The target is NTF2-related export protein 2-like, from Xenarthra.

Target sequence: MDGNRDQISLLYIEEATLMWNGKPILGQKALNEFFTSLPASSFHVSAVDCQPVRHPEMNDQVQIRVLVVVCGTVKFEGKPQRNFHQTFILKQLPSSENTKWKIAHGCFRFQDWGQ

Starting nanobody, numbered sequentially along the chain: EVQLVESGGGLVQPGGSLRLSCTASGMFFLILEIGWYRQAPGNQRELAATIQLLNIINYADSVKGRFTISRDKNTVYLQMNSLKPEDTAVYYCHLANIGPLPLLADYWGQGTQVTVSS

Predicted starting complex, target first:
Amino acid sequence: MDGNRDQISLLYIEEATLMWNGKPILGQKALNEFFTSLPASSFHVSAVDCQPVRHPEMNDQVQIRVLVVVCGTVKFEGKPQRNFHQTFILKQLPSSENTKWKIAHGCFRFQDWGQ
Amino acid sequence: EVQLVESGGGLVQPGGSLRLSCTASGMFFLILEIGWYRQAPGNQRELAATIQLLNIINYADSVKGRFTISRDKNTVYLQMNSLKPEDTAVYYCHLANIGPLPLLADYWGQGTQVTVSS
């Protein structure tokens, strides 16, 4: 089940990158256009794992990043159900409001046998 | 598909205590935030207390030291002590999560009234 695709720019940092089945999609604007172009989809998530990613020693300001790994199945309208695997890195942004998590990098791949 | 069930509001005298709870069900996504916002009549909805990813906790300045947020699995609690008339508001449970196509989903409870008056 999709969320509202109009909110994608709120999730990604401006310079975010996505590798979609081997195709690079660079920047928040391109990502918004890409996700808006996809057919409606329904997801069933089988597992989600996440862990903090350690910062380089030279970073004086604590910035926490989280690696997220997701797998499951997806059904795009008009297409058969497929297995998928997705990873992404969340970046914690400084907050004058609530602490916000945004996606810095992502990788999405269908898990097809024989491909 | 995510549902939020709130409880624990009511009427209490100044200096009293209340404990709110909110249980999220049907969830398979990564929780970015779960917690409580409040809205007094004529005001905008404002943060009261939230738990973020990695258990980062935020409180509004006006409630620090009096409110304590905690979480047990998919249930979040707000212990409200030393209540003041200024705490009178509708308290909304909020959950933000992220899905497999990186899509934001916000869910809000229907709200529970907290009234602090003598």

Every structure and binding outcome here is computed, and none has been measured.

What happens when the nanobody has phenylalanine in place of Leu30 and proline in place of Ile98? Predicted binding is reduced. Leu30, in CDR1, rested against the target's Val68, and Ile98, in CDR3, against its Leu11, Phe88 and Ile103. The candidate cannot be placed reliably, so whether the bulkier ring or proline's constrained backbone is responsible stays open.

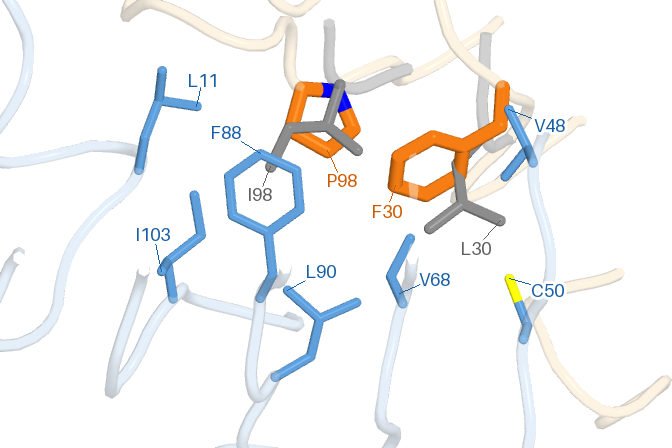
Phenylalanine in place of Leu30 and proline in place of Ile98, near target Val68 and Phe88, with old side chains gray, new ones orange and target residues blue. The close-ups each come from a single predicted structure, whose polar contacts are dashed; the text follows the consensus of the predictions, so the two can differ.

How does glutamate in place of Leu104, in CDR3, fare? Predicted binding is essentially unchanged, and the starting design stays. Both side chains lie against the target's Leu11, which suggests that this contact can tolerate a charge.

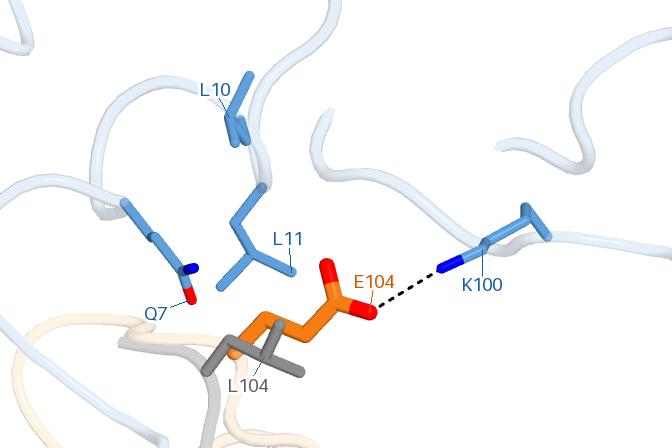
Glutamate in place of Leu104, with target Leu10, Leu11 and Lys100.

What about alanine in place of Pro100 with asparagine in place of Leu101, both in CDR3? This candidate is inferior by the score, and its position on the target is uncertain. Pro100 touched target Phe43, Val45, Val70 and Phe84, while Leu101 sat among Trp20, Phe35, Phe43, Phe76 and Phe108. A polar amide probably suits that aromatic pocket poorly, though losing the proline may also matter.

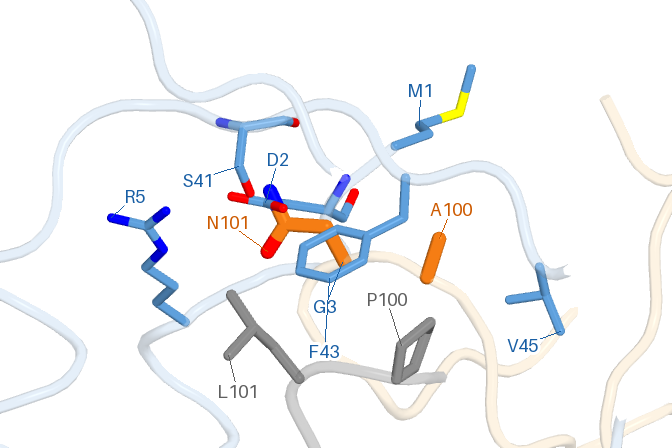
Alanine in place of Pro100 and asparagine in place of Leu101, overlaid on the earlier pose near target Phe43 and Val45.

Suppose the nanobody takes leucine in place of Phe29 and glycine in place of Pro102: what follows? It is predicted to bind better and becomes the best design so far. Leu29 keeps the contact with target Val45 and adds Val48. Gly102 gives up proline's packing against target Tyr12, Phe35 and Ile103, but the neighboring Leu101 gains a backbone hydrogen bond to target Gln86. A more flexible loop may settle more comfortably, though the two changes cannot be credited separately.

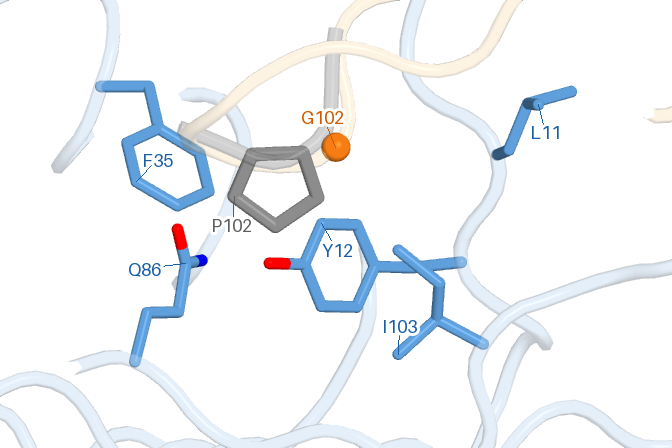
Glycine in place of Pro102, with target Tyr12, Phe35 and Gln86.

Does leucine in place of Ile98 make a difference? Predicted binding is improved, and the change is carried forward. Isoleucine touched target Leu11, Phe88 and Ile103; leucine touches Phe88 and Leu90, and the binder's Leu53 regains a contact with target Val66. The two side chains are isomers, so shape is the likely reason.

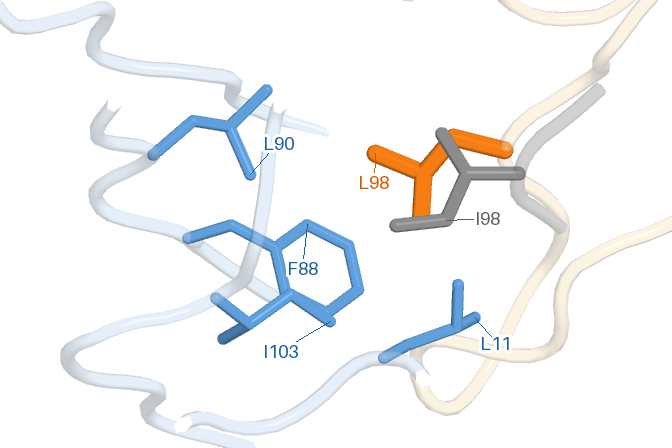
Leucine in place of Ile98, with target Phe88 and Leu90.

Next, what comes of tryptophan in place of Leu101 and valine in place of Gly102? Predicted binding is sharply reduced, and no dependable model of the complex emerges. Leu101 occupied the aromatic pocket, its backbone hydrogen-bonded to target Tyr12 and Gln86, while Gly102 only brushed the surface. Added bulk at either position could crowd the loop out.

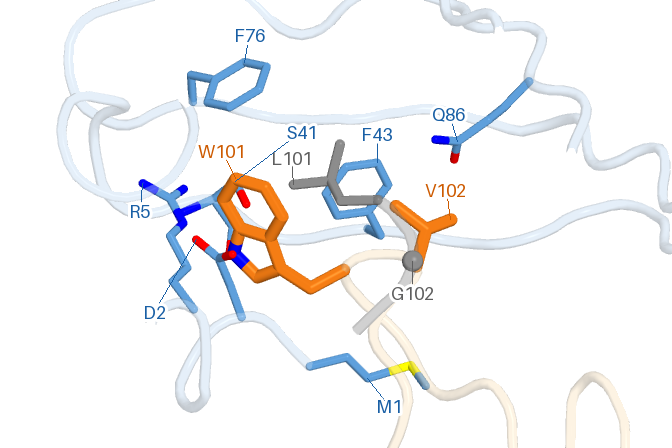
Tryptophan in place of Leu101 and valine in place of Gly102, overlaid on the earlier pose near target Phe43, Phe76 and Gln86.

And tyrosine in place of Leu53, in CDR2, with valine in place of Leu101? This candidate is predicted to bind far worse, with no trustworthy placement. Leu53 lay against target Val66 and Trp101, where tyrosine may be too large. Valine may be too short to fill the pocket that held Leu101, and either misfit could explain the loss.

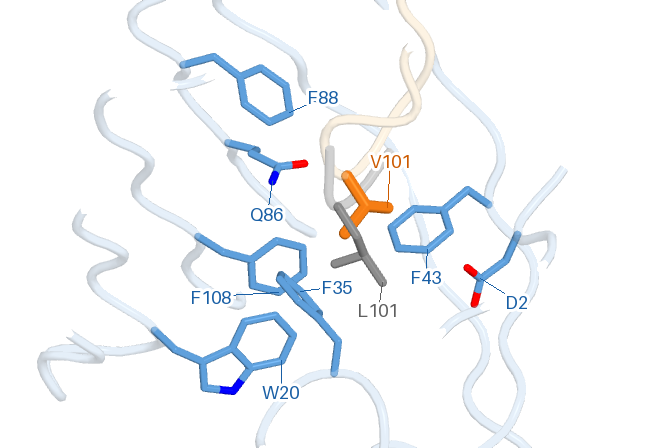
Valine in place of Leu101, with target Trp20, Phe35, Phe43 and Phe108.

What if isoleucine in place of Leu30, tyrosine in place of Leu101 and phenylalanine in place of Leu104 come together? The candidate is inferior by the score. Ile30 adds target Val48, and Phe104 makes a backbone hydrogen bond with target Ser9. Tyr101 reaches the target's Leu38 and Phe76 and hydrogen-bonds to its Ser41, but loses the backbone bond to Gln86. That loss may matter, yet the mostly richer contacts do not explain the result.

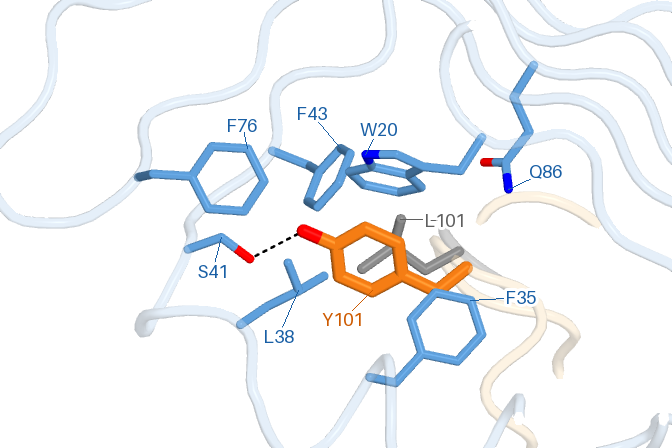
Tyrosine in place of Leu101, with target Trp20, Phe35, Leu38, Ser41 and Gln86.

How does CDR3 respond to alanine in place of Asn97, leucine in place of Gly99 and glutamate in place of Leu104? Predicted binding is improved, and all three changes are kept. Position 97 makes no lasting target contact before or after, and Leu99 only grazes target Ile8 and Phe88. Glu104 still touches target Leu11 and now pairs backbone to backbone with Ser9, while the binder's Met27 and Leu29 gain target Val45 and Phe88, respectively. Glutamate alone was neutral earlier, so the benefit may come from the other changes or the combination.

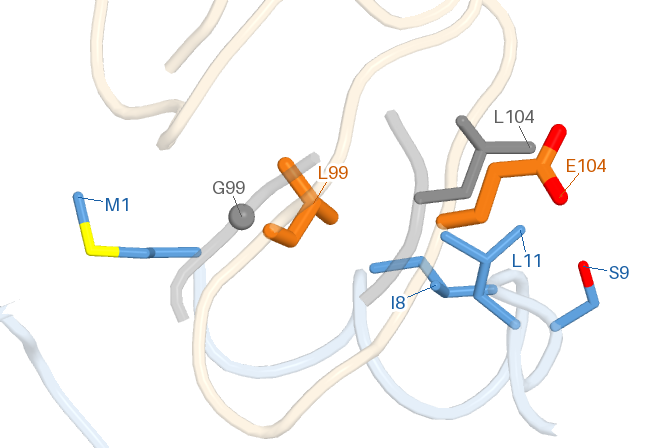
Leucine in place of Gly99 and glutamate in place of Leu104, with target Ile8, Ser9 and Leu11.

Further along CDR3, what do glycine in place of Ala105 and threonine in place of Asp106 do? The candidate is superior by the score and becomes the best design so far. Position 105 still touches the target only lightly. Where Asp106 had no stable contact, Thr106 forms a backbone hydrogen bond with target Gln7, and the framework's Trp108 meets target Asn4. Threonine favors extended backbones, so the pair may lengthen the pairing with this target strand.

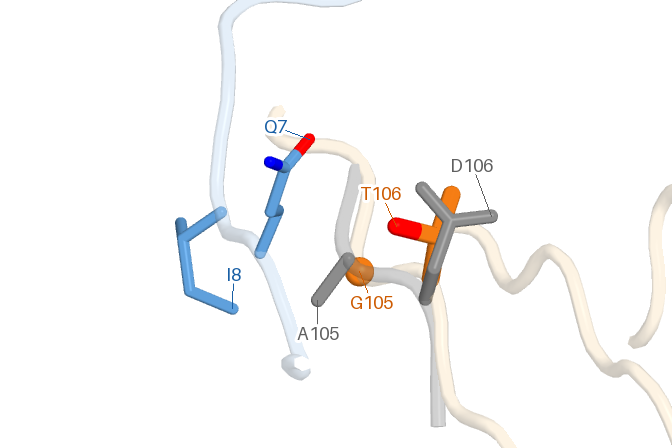
Glycine in place of Ala105 and threonine in place of Asp106, with target Gln7 and Ile8.

What of restoring two original residues, isoleucine in place of Leu98 and leucine in place of Glu104? This candidate is predicted to bind worse. Leu104 keeps glutamate's contacts, and Ile98 adds target Leu11 and Leu90 to Phe88. However, the binder's Leu30 loses target Val68, and its Gln52 no longer packs against target Trp101. The earlier single changes point to position 98 as the likelier cause.

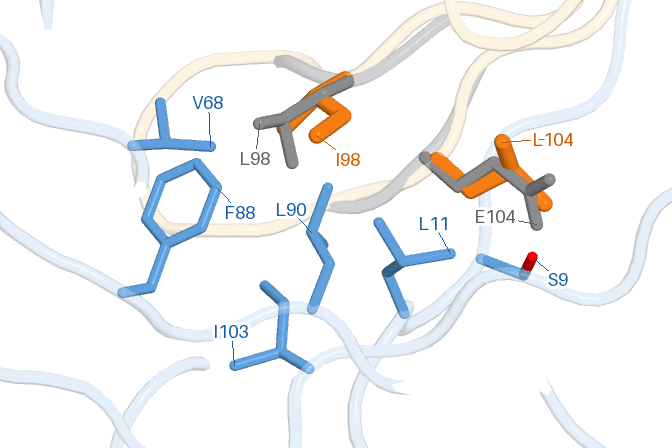
Isoleucine in place of Leu98 and leucine in place of Glu104, with target Ser9, Leu11, Phe88 and Leu90.

What is the effect of glycine in place of Met27, in CDR1? Predicted binding is about level, so the change is not adopted. Methionine only skimmed target Phe43 and Val45, and glycine makes no consistent contact, so this side chain apparently contributes little.

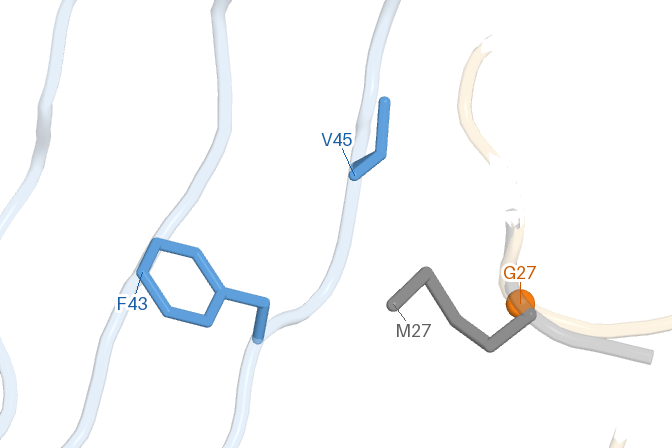
Glycine in place of Met27, with target Phe43 and Val45.

How do histidine in place of Leu32, isoleucine in place of Gln52 and serine in place of Gly102 fare together? The candidate is far inferior by the score and cannot be positioned with confidence. Leu32 touched target Leu11, Gly102 shared a backbone hydrogen bond with that same residue, and Gln52 hydrogen-bonded to target Trp101 and the backbone of Thr99. Isoleucine's side chain cannot make such bonds, histidine is more polar than leucine, and serine may crowd the loop; any of these could contribute.

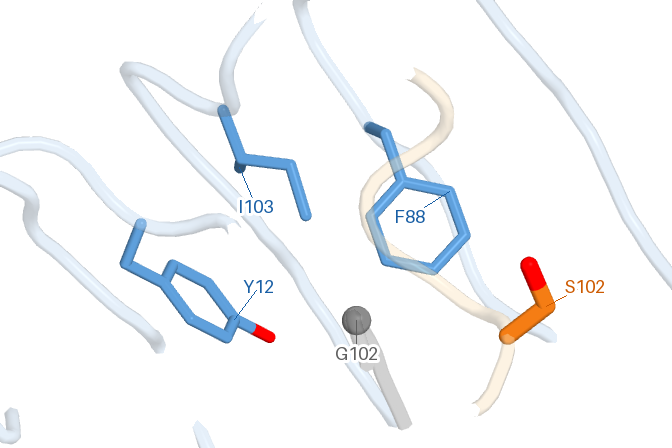
Serine in place of Gly102, overlaid on the earlier pose near target Tyr12, Phe88 and Ile103.

Does phenylalanine in place of Ile56, in CDR2, alter anything? Predicted binding is essentially unchanged, and isoleucine stays. The ring turns a glancing contact with target Gln92 and Trp101 into firm packing, and the binder's Leu53 gains target Val66, but its Leu54 loses target Ile64. These shifts may cancel.

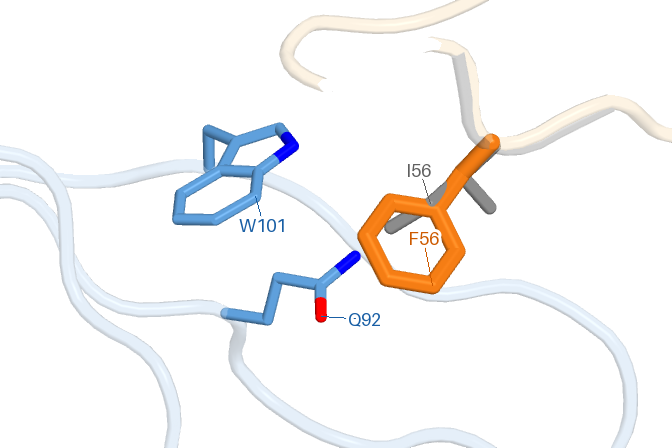
Phenylalanine in place of Ile56, with target Gln92 and Trp101.

What happens with glutamine in place of Leu29? Predicted binding is reduced. Leucine lay among target Val45, Val48, Val70 and Phe88, whereas glutamine keeps only Val45 and Val70. The binder's Leu101 also loses its backbone bond to target Gln86. This nonpolar patch probably offers an amide little in return for the water it sheds.

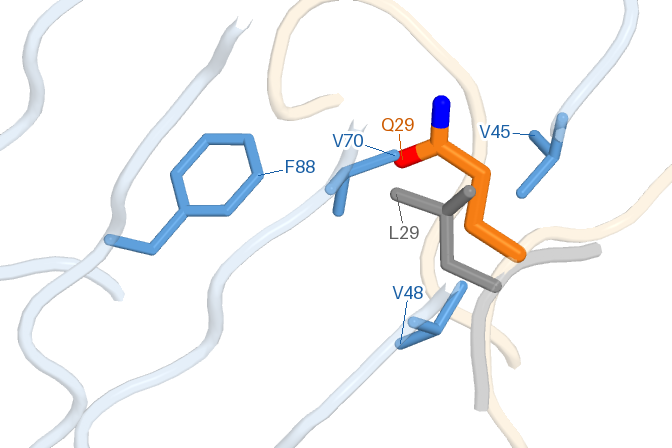
Glutamine in place of Leu29, with target Val45, Val48, Val70 and Phe88.

And methionine in place of Leu103, in CDR3? The candidate is about equal by the score, so leucine remains. Both touch target Ile8 and Leu10, and methionine also reaches Phe35, suggesting that either nonpolar chain serves.

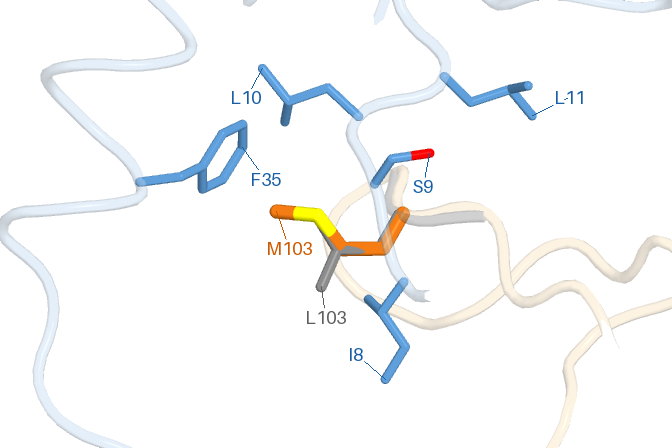
Methionine in place of Leu103, with target Ile8, Leu10 and Phe35.

What comes of valine in place of Ile56 and lysine in place of Glu104? Predicted binding is roughly unchanged, and neither change is kept. Position 56 remains in slight contact, with target Gln92 and Thr99 instead of Gln92 and Trp101. Lys104 preserves the backbone bond with target Ser9 and the contact with Leu11, so the sign of the charge seems unimportant.

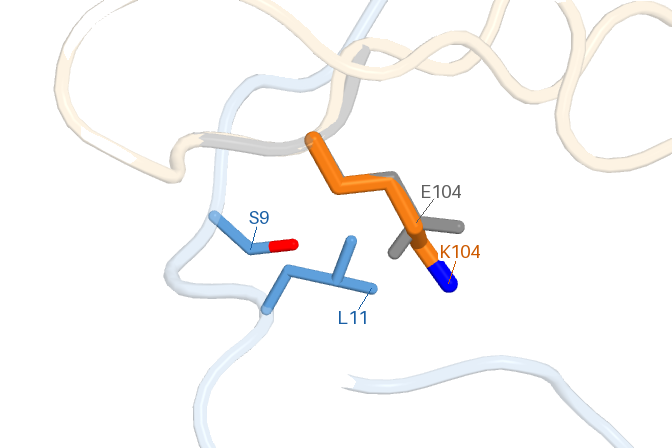
Lysine in place of Glu104, with target Ser9 and Leu11.

The best design overall carries Leu29, Ala97, Leu98, Leu99, Gly102, Glu104, Gly105 and Thr106. It is predicted to bind far better than the starting nanobody, with a confidently modelled interface.

Final sequence: EVQLVESGGGLVQPGGSLRLSCTASGMFLLILEIGWYRQAPGNQRELAATIQLLNIINYADSVKGRFTISRDKNTVYLQMNSLKPEDTAVYYCHLAALLPLGLEGTYWGQGTQVTVSS

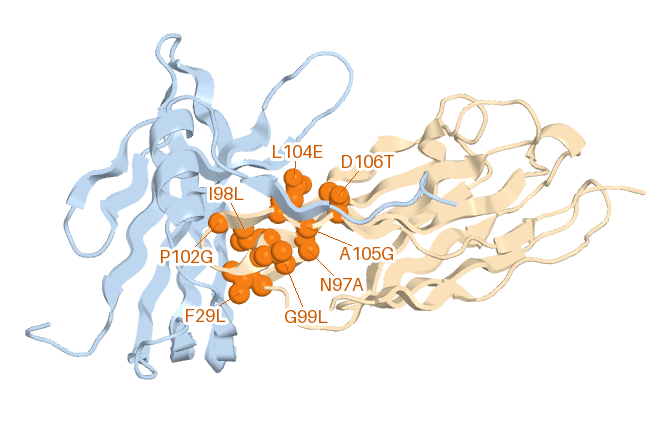
The final complex, with the target pale blue, the binder pale orange and side chains that differ from the start as orange spheres.

Against this target, the predictions favor a CDR3 that places Leu101 in the pocket of target Trp20, Phe35, Phe43 and Phe108, then runs along the target backbone, pairing Gly102 with target Leu11, Glu104 with Ser9 and Thr106 with Gln7. They favor leucine at binder positions 29 and 98, both against target Phe88, and accept leucine or methionine at 103. In CDR2, Gln52 supplies hydrogen bonds while Leu53 and Leu54 cover target Trp101. Binder positions 27, 56 and 104 look tolerant.

The predictions disfavor polar glutamine at binder position 29. Every candidate that replaced Leu101, or put a side chain on Gly102, was also predicted to bind worse, though always with other changes present. Well-fitting nonpolar side chains and backbone pairing appear to matter more than extra bulk or extra contacts.